# Side-chain substitutions in a minibinder for a 4VR domain protein

The target is a 4-vinyl reductase (4VR) domain-containing protein from Myxococcia.

Target sequence: MYYPSDRKSLTARIQAPFVLAEIRALRSSIFKKTQEVQTALAIADKIEQSYDLNRADLFIPANDTWCAILEPFAMTVLTGTLRRIGYEIFPQYMSILGIPPANVRAAIDLKNGADLVRFICGAYSECVIGSDAGLLSPEVVGATVTVTDTTIIPCQLQMGVFLGAGKLTGLYRDNVLVEKRCRAKGDSACSYEFVF

Starting binder sequence: VSEEERRALEDLLEAARGFIDDPEALRYYLRAARRLAEAYLRSGGSGLDAERRRIARESDEEGRVELNFAYQDVKDVVAAEARRR

Folding the sequences together gives this model.
């Protein structure tokens, strides 16, 4: 699994509601009571007490918030937990924005799975800013969308985000997504292939 | 894939669907994951990968999702064990 190796040098800032979505996803998804989980929950509690995370105009240091919550998992053997957390992030973010599950497709004008993939990629650039934030870059070739990921988000959690969004909207299922490249294996970026 | 391996996958999925919030449930889940990881290393994994896909096709959406997460844990244990060898 890819995980950012030098958190303290990271200068990216992240939208406060996106961190709140991560915190809510963590609380709703983690039921394996490991030390990593307990440490992450304690960090999340402190961050939620330190910031007004409901303010959409507030951008906070990603290294001290988003990345700090995930740091306990950097050495984890079991990355399925990260994918599970990611699975809840998009639903939690929609809820924070006040968009009921039944209204999500209409509210953000989604016609198909490719629209959803492009929306998530664009939303990242709006929510995480800075020269070291990286990008989610979609490329459409026929029936295939390939996303190149250079972001600060661990790839197992990122794949969870795409899967959770697909489930929430009904626009695709978990069988359409395959990881093709991974930074943890020496590739220059992670890549995810969606075949619709 | 052997009947034993198929049963182990089904046991893993059943354990994963439960809320794993006590030490006993977690130990059972980890034991199932390690058993499958050992089978994966012995066989090269293609048979288990195929059986996982078959079970997913026959499962409801909740089962497919939980199996996706649980099988990633198995693959992680496989990778950790391979590094130790």
């Amino acid at each position: 699994m890819y995980y950012p190796s030098d958190r303290k040098s990271l200068t990216a800032r992240i939208q406060a509601p996106f961190v709140l979505a991560e915190i809510r996803a963590l609380r709703s998804s983690i039921f394996k009571k490991t030390q990593e989980v307990q440490t992450a929950l304690a960090i999340a509690d402190k961050i939620e007490q330190s910031y007004d995370l409901n303010r959409a105009d507030l951008f906070i240091p990603a290294n001290d918030t988003w990345c700090a919550i995930l740091e306990p998992f950097a050495m984890t053997v079991l990355t399925g937990t990260l994918r599970r957390i990611g699975y809840e992030i998009f639903p939690q973010y929609m809820s924070i924005l006040g968009i009921p599950p039944a209204n999500v497709r209409a509210a953000i004008d989604l016609k198909n799975g490719a629209d959803l993939v492009r929306f998530i990629c664009g939303a990242y650039s709006e929510c995480v800013i800075g020269s070291d934030a990286g990008l989610l870059s979609p490329e459409v070739v026929g029936a295939t969308v390939t996303v190149t990921d250079t972001t600060i988000i661990p790839c197992q959690l990122q794949m969870g985000v795409f899967l959770g969004a697909g489930k929430l909207t009904g626009l695709y299922r978990d069988n359409v997504l395959v990881e093709k490249r991974c930074r943890a294996k020496g590739d220059s970026a992670c890549s995810y292939e969606f075949v619709f | 894939v052997s009947e034993e391996e198929r049963r182990a996958l089904e046991d893993l999925l059943e354990a994963a669907r439960g809320f794993i919030d006590d030490p006993e449930a977690l130990r059972y889940y980890l034991r199932a994951a390690r058993r499958l990881a050992e089978a994966y290393l012995r066989s090269g994994g293609s048979g288990l990968d195929a059986e996982r896909r078959r079970i997913a096709r026959e499962s409801d959406e909740e089962g497919r999702v939980e199996l996706n997460f649980a099988y990633q844990d198995v693959k992680d244990v496989v990778a950790a064990e391979a590094r130790r060898r």

All structures and binding outcomes described here are computed predictions rather than measurements.

## The fourth helix and the end of the first

Step 1 applies p.Asp76Ala to the starting binder, our initial reference (the best design so far). Binder Asp76, in helix 4, lies against target Val77, Leu78 and Thr79 and hydrogen-bonds to Thr79, including its backbone. Predicted binding is weaker, and no reliable pose emerges. Alanine lacks the carboxylate that probably anchors the helix here.

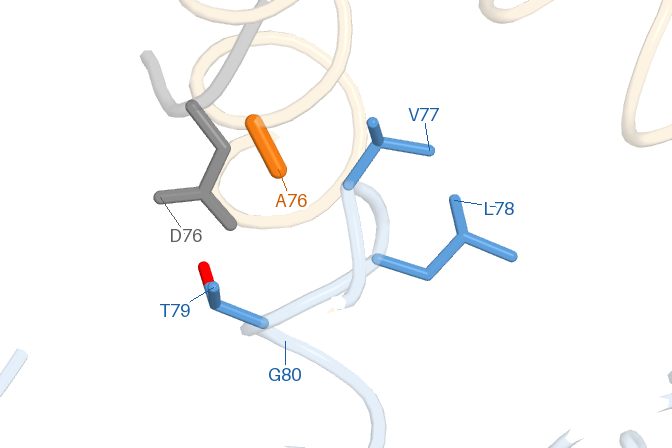
The p.Asp76Ala site beside target Val77, Leu78, Thr79 and Gly80, with the old side chain gray, the new one orange and target residues blue. These views use one predicted model apiece and draw its polar contacts as dashes; only those that persist from model to model count as bonds in the text.

Step 2 makes p.Gly18Arg in binder helix 1, where glycine only grazes target Phe31. The calculation disfavors it and leaves the placement uncertain. So faint a contact explains little, although glycine's flexibility may matter at the helix end.

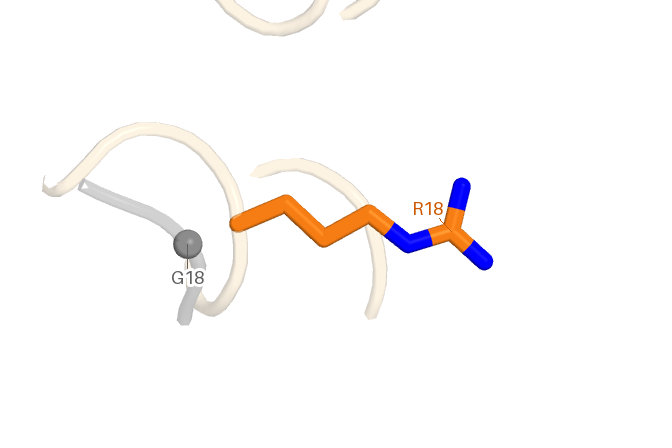
The p.Gly18Arg site, with no target residue near enough to draw.

In step 3, p.Gln72His replaces a helix 4 glutamine that hydrogen-bonds to target Thr79 and Arg83 and touches target Gly80 and Gln156. The variant is predicted to bind worse, without a dependable pose. A rigid imidazole may be unable to reach the partners of the flexible amide.

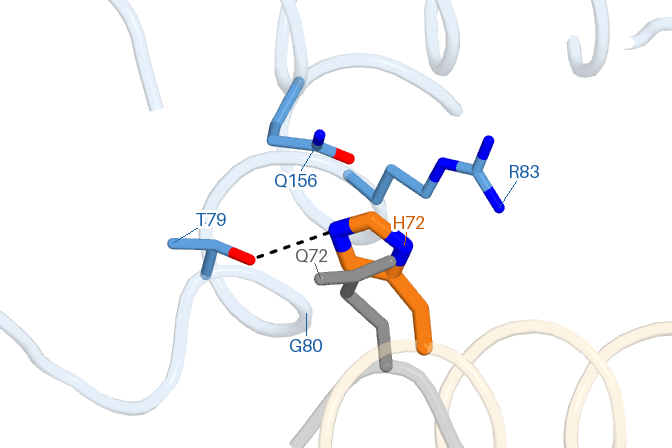
The p.Gln72His site near target Thr79, Gly80, Arg83 and Gln156.

## The first loop and the middle of helix 4

Step 4 combines p.Glu4Asp/p.Phe19Leu/p.Asn68Asp. In the binder, Glu4 of helix 1 has no consistent contact, loop residue Phe19 rests on target Phe31, and Asn68 of helix 4 hydrogen-bonds to target Arg83. Predicted affinity rises, and this variant becomes the reference.

In a shifted pose, binder Leu19 touches target Phe31, Leu78 and Thr81 and forms a backbone hydrogen bond with target Lys32. Binder Asp68 makes a salt bridge to target Arg83 and a hydrogen bond to target Tyr87, despite approaching the like-charged target Asp174. Binder Asp4 remains uninvolved. Both broader packing and charge pairing could help, but neither is isolated.

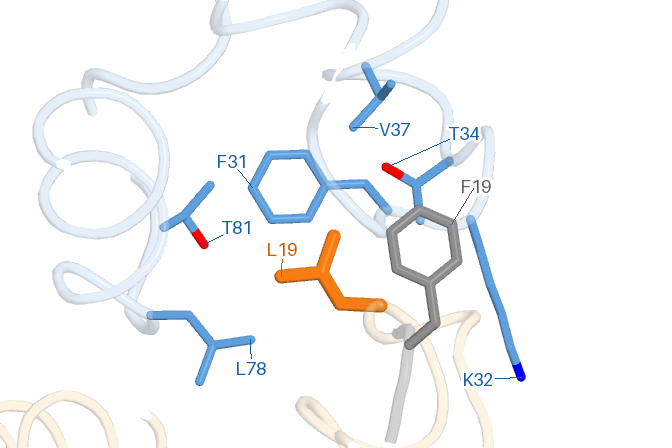
The p.Phe19Leu site near target Phe31, Lys32, Leu78 and Thr81, with the old binder overlaid on the new pose.

Step 5, p.Leu19Glu, replaces the leucine lying against target Phe31, Leu78 and Thr81. Predicted binding is much weaker, and the model cannot settle on a pose. Burying a charge in this largely nonpolar patch is probably costly.

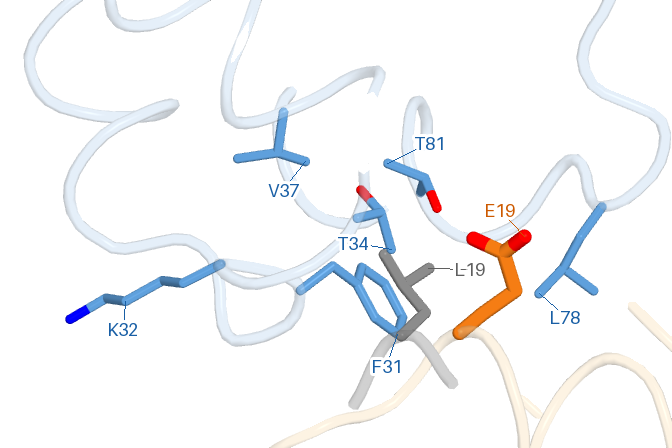
The p.Leu19Glu site among target Phe31, Lys32, Leu78 and Thr81.

Step 6 is p.Asp21Thr. This binder loop aspartate touches target Lys32 and shares a backbone hydrogen bond with target Ile30. The calculation strongly disfavors threonine and yields no trustworthy complex. Its branched side chain may disturb the loop's shape, and the negative charge beside the lysine is gone.

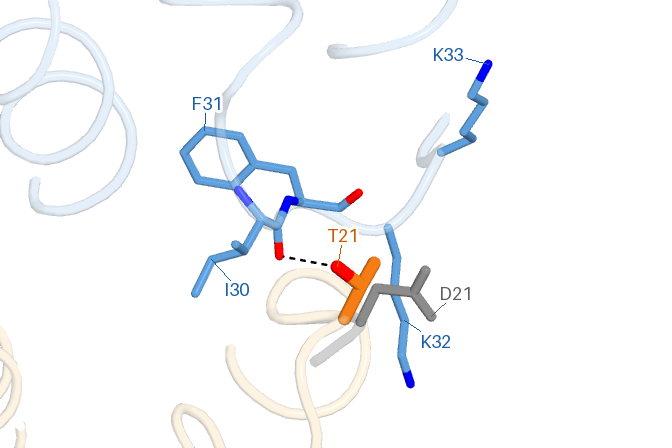
The p.Asp21Thr site beside target Ile30, Phe31, Lys32 and Lys33.

In step 7, p.Phe69Tyr adds a hydroxyl to a helix 4 ring that lies across target Arg83, Arg84 and Tyr87. Predicted affinity falls sharply, with no reliable placement. The site may lack room for a longer ring.

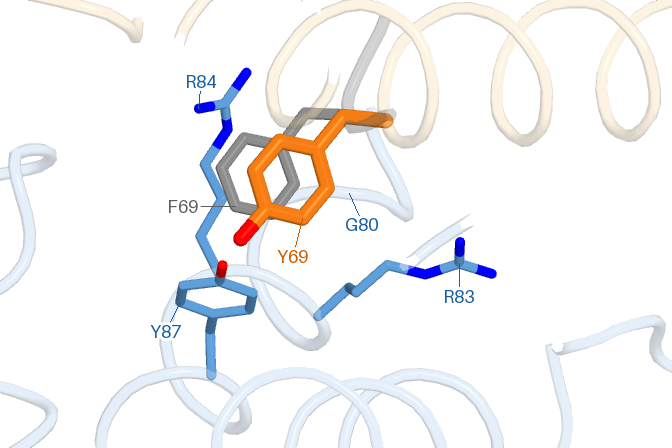
The p.Phe69Tyr site near target Gly80, Arg83, Arg84 and Tyr87.

Step 8 makes p.Leu19His, again replacing the binder's contact with target Phe31, Leu78 and Thr81. Predicted binding is reduced. The pose shifts, and histidine instead touches target Ser28 and Ile30, hydrogen-bonding to the Ser28 backbone. Like glutamate, it seems too polar for the leucine's site.

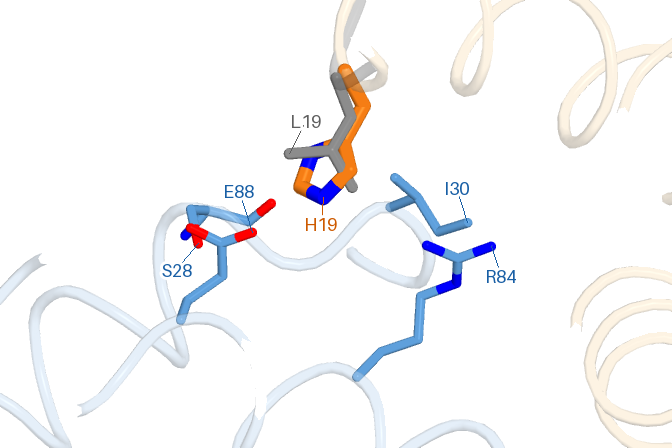
The p.Leu19His site near target Ser28 and Ile30, with the old binder overlaid on the new pose.

## Around target Leu78

Step 9, p.Leu12Phe, enlarges a helix 1 side chain that touches target Leu78. The variant is predicted to bind far better and becomes the reference. Phenylalanine keeps that contact, and binder Asp73 and Asp76 now also lie against the same leucine, although binder Leu19 loosens from target Phe31. The broader ring probably covers Leu78 more fully and helps seat helix 4.

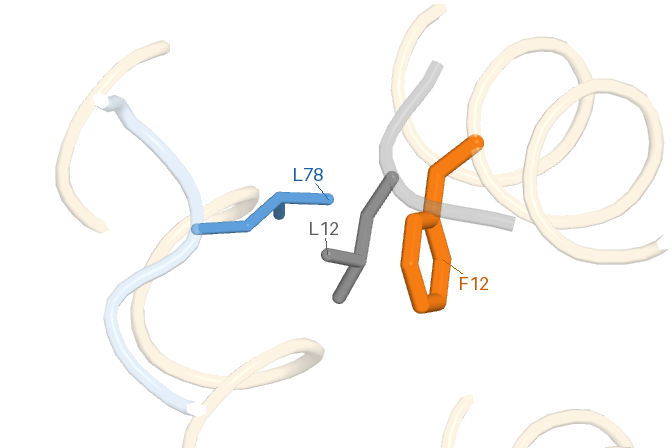
The p.Leu12Phe site beside target Leu78.

Step 10 joins p.Leu19Glu/p.Asp22Ser/p.Glu61Tyr. Binder Leu19 now only brushes target Leu78 and the loop around target Phe31. Binder Asp22, also in a loop, touches target Ile30, and Glu61 in helix 4 touches target Lys167. Predicted binding is far weaker, with no credible pose. Glutamate at 19 was damaging alone and may be again, but the three effects cannot be separated.

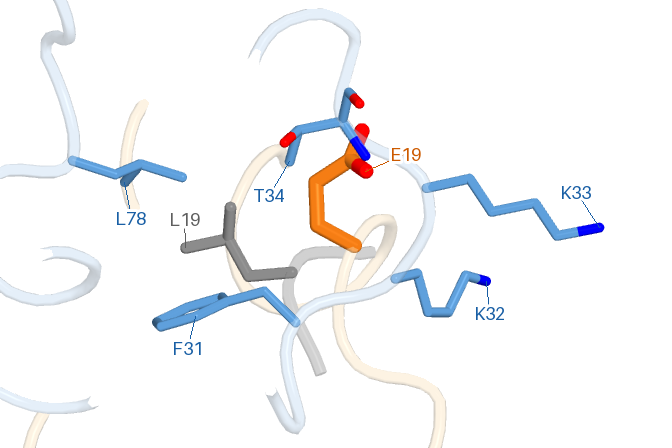
The p.Leu19Glu site near target Phe31, Lys32, Lys33, Thr34 and Leu78.

In step 11, p.Asp76Glu lengthens the binder side chain that contacts target Val77 and Leu78 and hydrogen-bonds to target Thr79. Predicted affinity drops steeply, and the pose becomes uncertain. Together with the alanine result, this suggests that the site needs a carboxylate at exactly aspartate's reach.

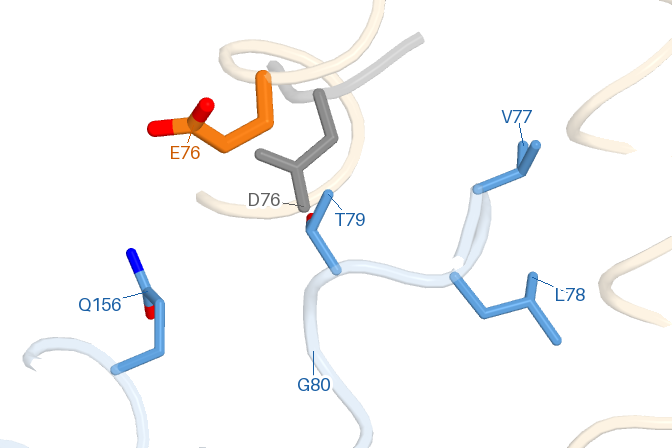
The p.Asp76Glu site near target Val77, Leu78, Thr79, Gly80 and Gln156.

## The target's Ile30 loop and charged surface

Step 12 introduces p.Leu19Gly/p.Val65Ile/p.Asp68Asn. Binder Leu19 skims the target's Phe31 loop and Leu78. In helix 4, Val65 rests on target Tyr87 and Lys167, and Asp68 pairs with target Arg83. The combination is heavily disfavored by the calculation.

The binder moves, and its Gly19 forms backbone hydrogen bonds with target Lys32 and Lys33. Binder Ile65 hardly reaches the valine's partners, and Asn68 holds no stable contact. Lost packing and the lost salt bridge are both plausible causes.

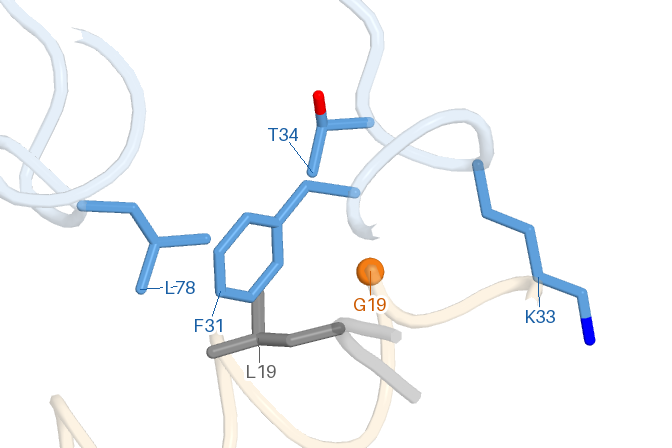
The p.Leu19Gly site near target Phe31, Lys33, Thr34 and Leu78.

Step 13 brings together p.Asp21Met/p.Glu66Lys/p.Val77Tyr. Binder Asp21 touches target Ile30 and Lys32. In binder helix 4, Glu66 forms a salt bridge with target Arg84, and Val77 is marginally in contact with target Leu78. The variant is predicted to bind much worse and has no dependable pose. Lysine facing arginine should be repulsive, though either other substitution could contribute.

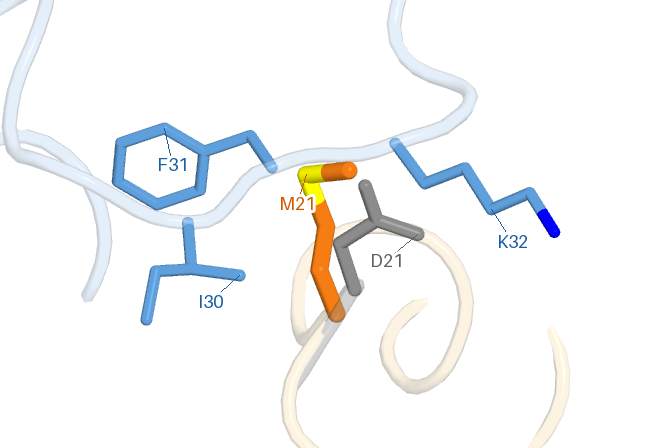
The p.Asp21Met site near target Ile30, Phe31 and Lys32, with the variant overlaid on the earlier design's pose.

Step 14, p.Asp22Glu, extends the binder loop residue resting on target Ile30. Predicted binding is greatly reduced. Glutamate retains that contact, but distant ones disappear, including the salt bridge from binder Arg64 to target Asp174 and the packing of binder Asp76 on target Leu78. The local contacts do not explain so large an effect.

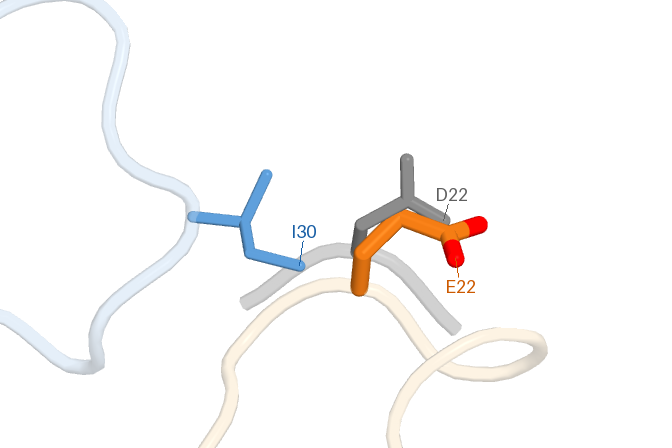
The p.Asp22Glu site beside target Ile30.

Step 15 tests p.Glu61Tyr alone, replacing the glutamate that touches target Lys167. Predicted affinity falls substantially. Tyrosine still touches the lysine, but the bridge from binder Arg64 to target Asp174 is lost. An acid probably suits the neighborhood of target Lys167 and Arg173 better than a neutral ring.

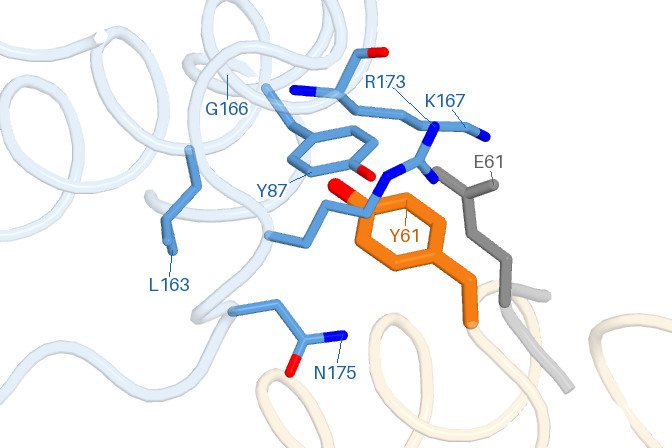
The p.Glu61Tyr site near target Tyr87, Leu163, Lys167, Arg173 and Asn175.

Step 16 combines p.Arg52Phe/p.Glu61Tyr/p.Gln72Arg. Binder Arg52, in helix 3, has no regular partner, Glu61 touches target Lys167, and Gln72 lies against target Arg83. Predicted binding is much weaker.

In an altered pose, binder Phe52 meets target Arg173 and Asn175, while Tyr61 makes no lasting contact. Binder Arg72 hydrogen-bonds to the backbone of target Asp174 and Leu177 but sits near the like-charged target Arg83. Binder Phe12 leaves target Leu78. Repulsion and lost packing may both matter, although Tyr61 was already costly alone.

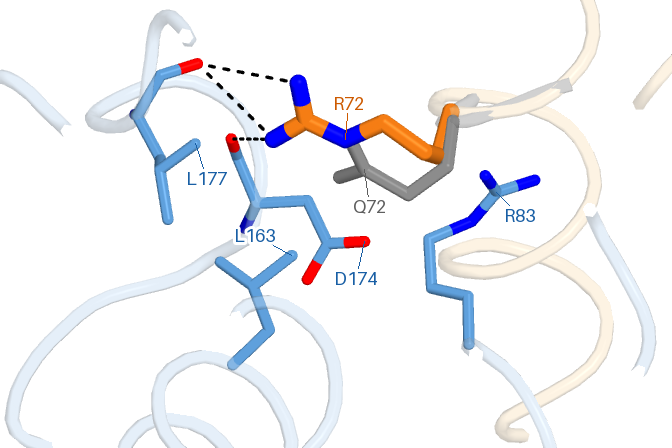
The p.Gln72Arg site near target Arg83, Leu163, Asp174 and Leu177, with the old binder overlaid on the new pose.

## Facing the target's Gly80 helix

Step 17, p.Phe69Ser, removes the binder ring lying across target Arg83, Arg84 and Tyr87. Predicted binding is improved, making this variant the reference. Serine hydrogen-bonds to the backbone of target Gly80, and binder Leu19 and Ile20 gain contact with target Phe31. Given the tyrosine result, the site may be cramped, with a small polar group letting the neighboring loop settle.

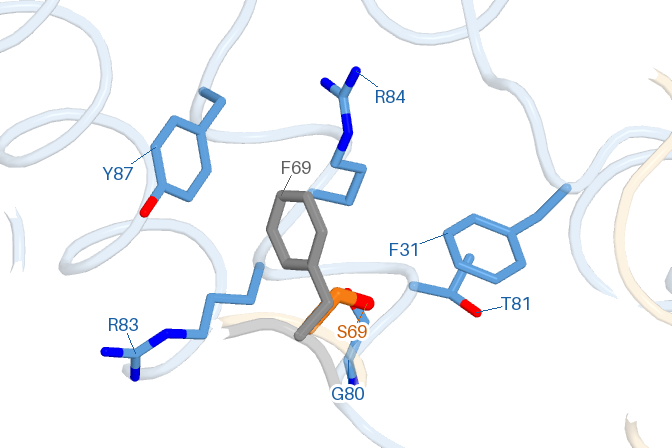
The p.Phe69Ser site near target Phe31, Gly80, Arg83, Arg84 and Tyr87.

Step 18 makes p.Glu62Asp/p.Ser69Phe/p.Ala79Glu, all in binder helix 4. Glu62 and Ala79 lack consistent contacts, while Ser69 hydrogen-bonds to target Gly80. The calculation strongly disfavors the set.

Binder Asp62 and Glu79 form salt bridges with target Lys167 and Lys185, respectively. Binder Phe69 regains its former contacts, while Leu19 and Ile20 lose target Phe31. Reversing step 17 probably explains part of the decline, but the roles of the two acids are unresolved. New salt bridges do not guarantee stronger predicted binding.

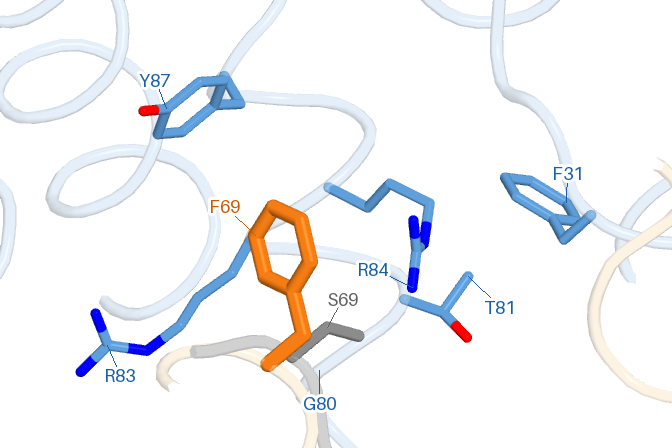
The p.Ser69Phe site near target Phe31, Gly80, Arg83, Arg84 and Tyr87.

## What the target asks of a binder

The best design overall comes from step 17 and carries p.Glu4Asp/p.Leu12Phe/p.Phe19Leu/p.Asn68Asp/p.Phe69Ser. It is predicted to bind far better than the starting binder, and its interface is modelled with confidence.

Final binder sequence: VSEDERRALEDFLEAARGLIDDPEALRYYLRAARRLAEAYLRSGGSGLDAERRRIARESDEEGRVELDSAYQDVKDVVAAEARRR

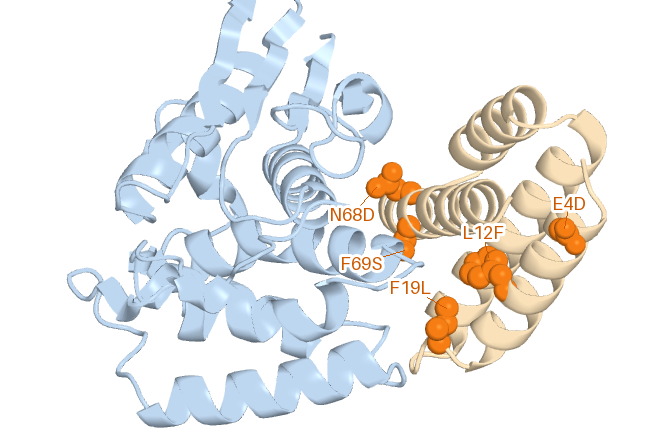
The whole final complex, with the target pale blue, the binder pale orange and the side chains that differ from the start as orange spheres.

The predictions favor nonpolar cover for two target residues. Leu78 takes binder Phe12, the source of the clearest gain from a single substitution, while Phe31 takes binder Leu19, Ile20 and Tyr29. Beside them, the binder loop fares best with aspartate at 21 and 22.

Along binder helix 4, the predictions favor precisely sized polar groups. Asp76, Asp73, Gln72 and Ser69 supply hydrogen bonds to target Thr79 and Gly80, and Val65 rests against target Tyr87. Binder Glu61, Glu66 and Asp68 pair with target Arg173, Arg84 and Arg83, respectively, while binder Arg52 and Arg64 pair with target Asp174. Several of these preferences rest only on modelled contacts or combined substitutions.

In the binder, the calculations argue against polar or charged residues at 19, arginine at 18, histidine at 72, aromatic rings at 61 and 69, and positive charges facing the target's arginines. Keeping the charge is not enough at 22 or 76, where one extra methylene sharply weakens predicted binding.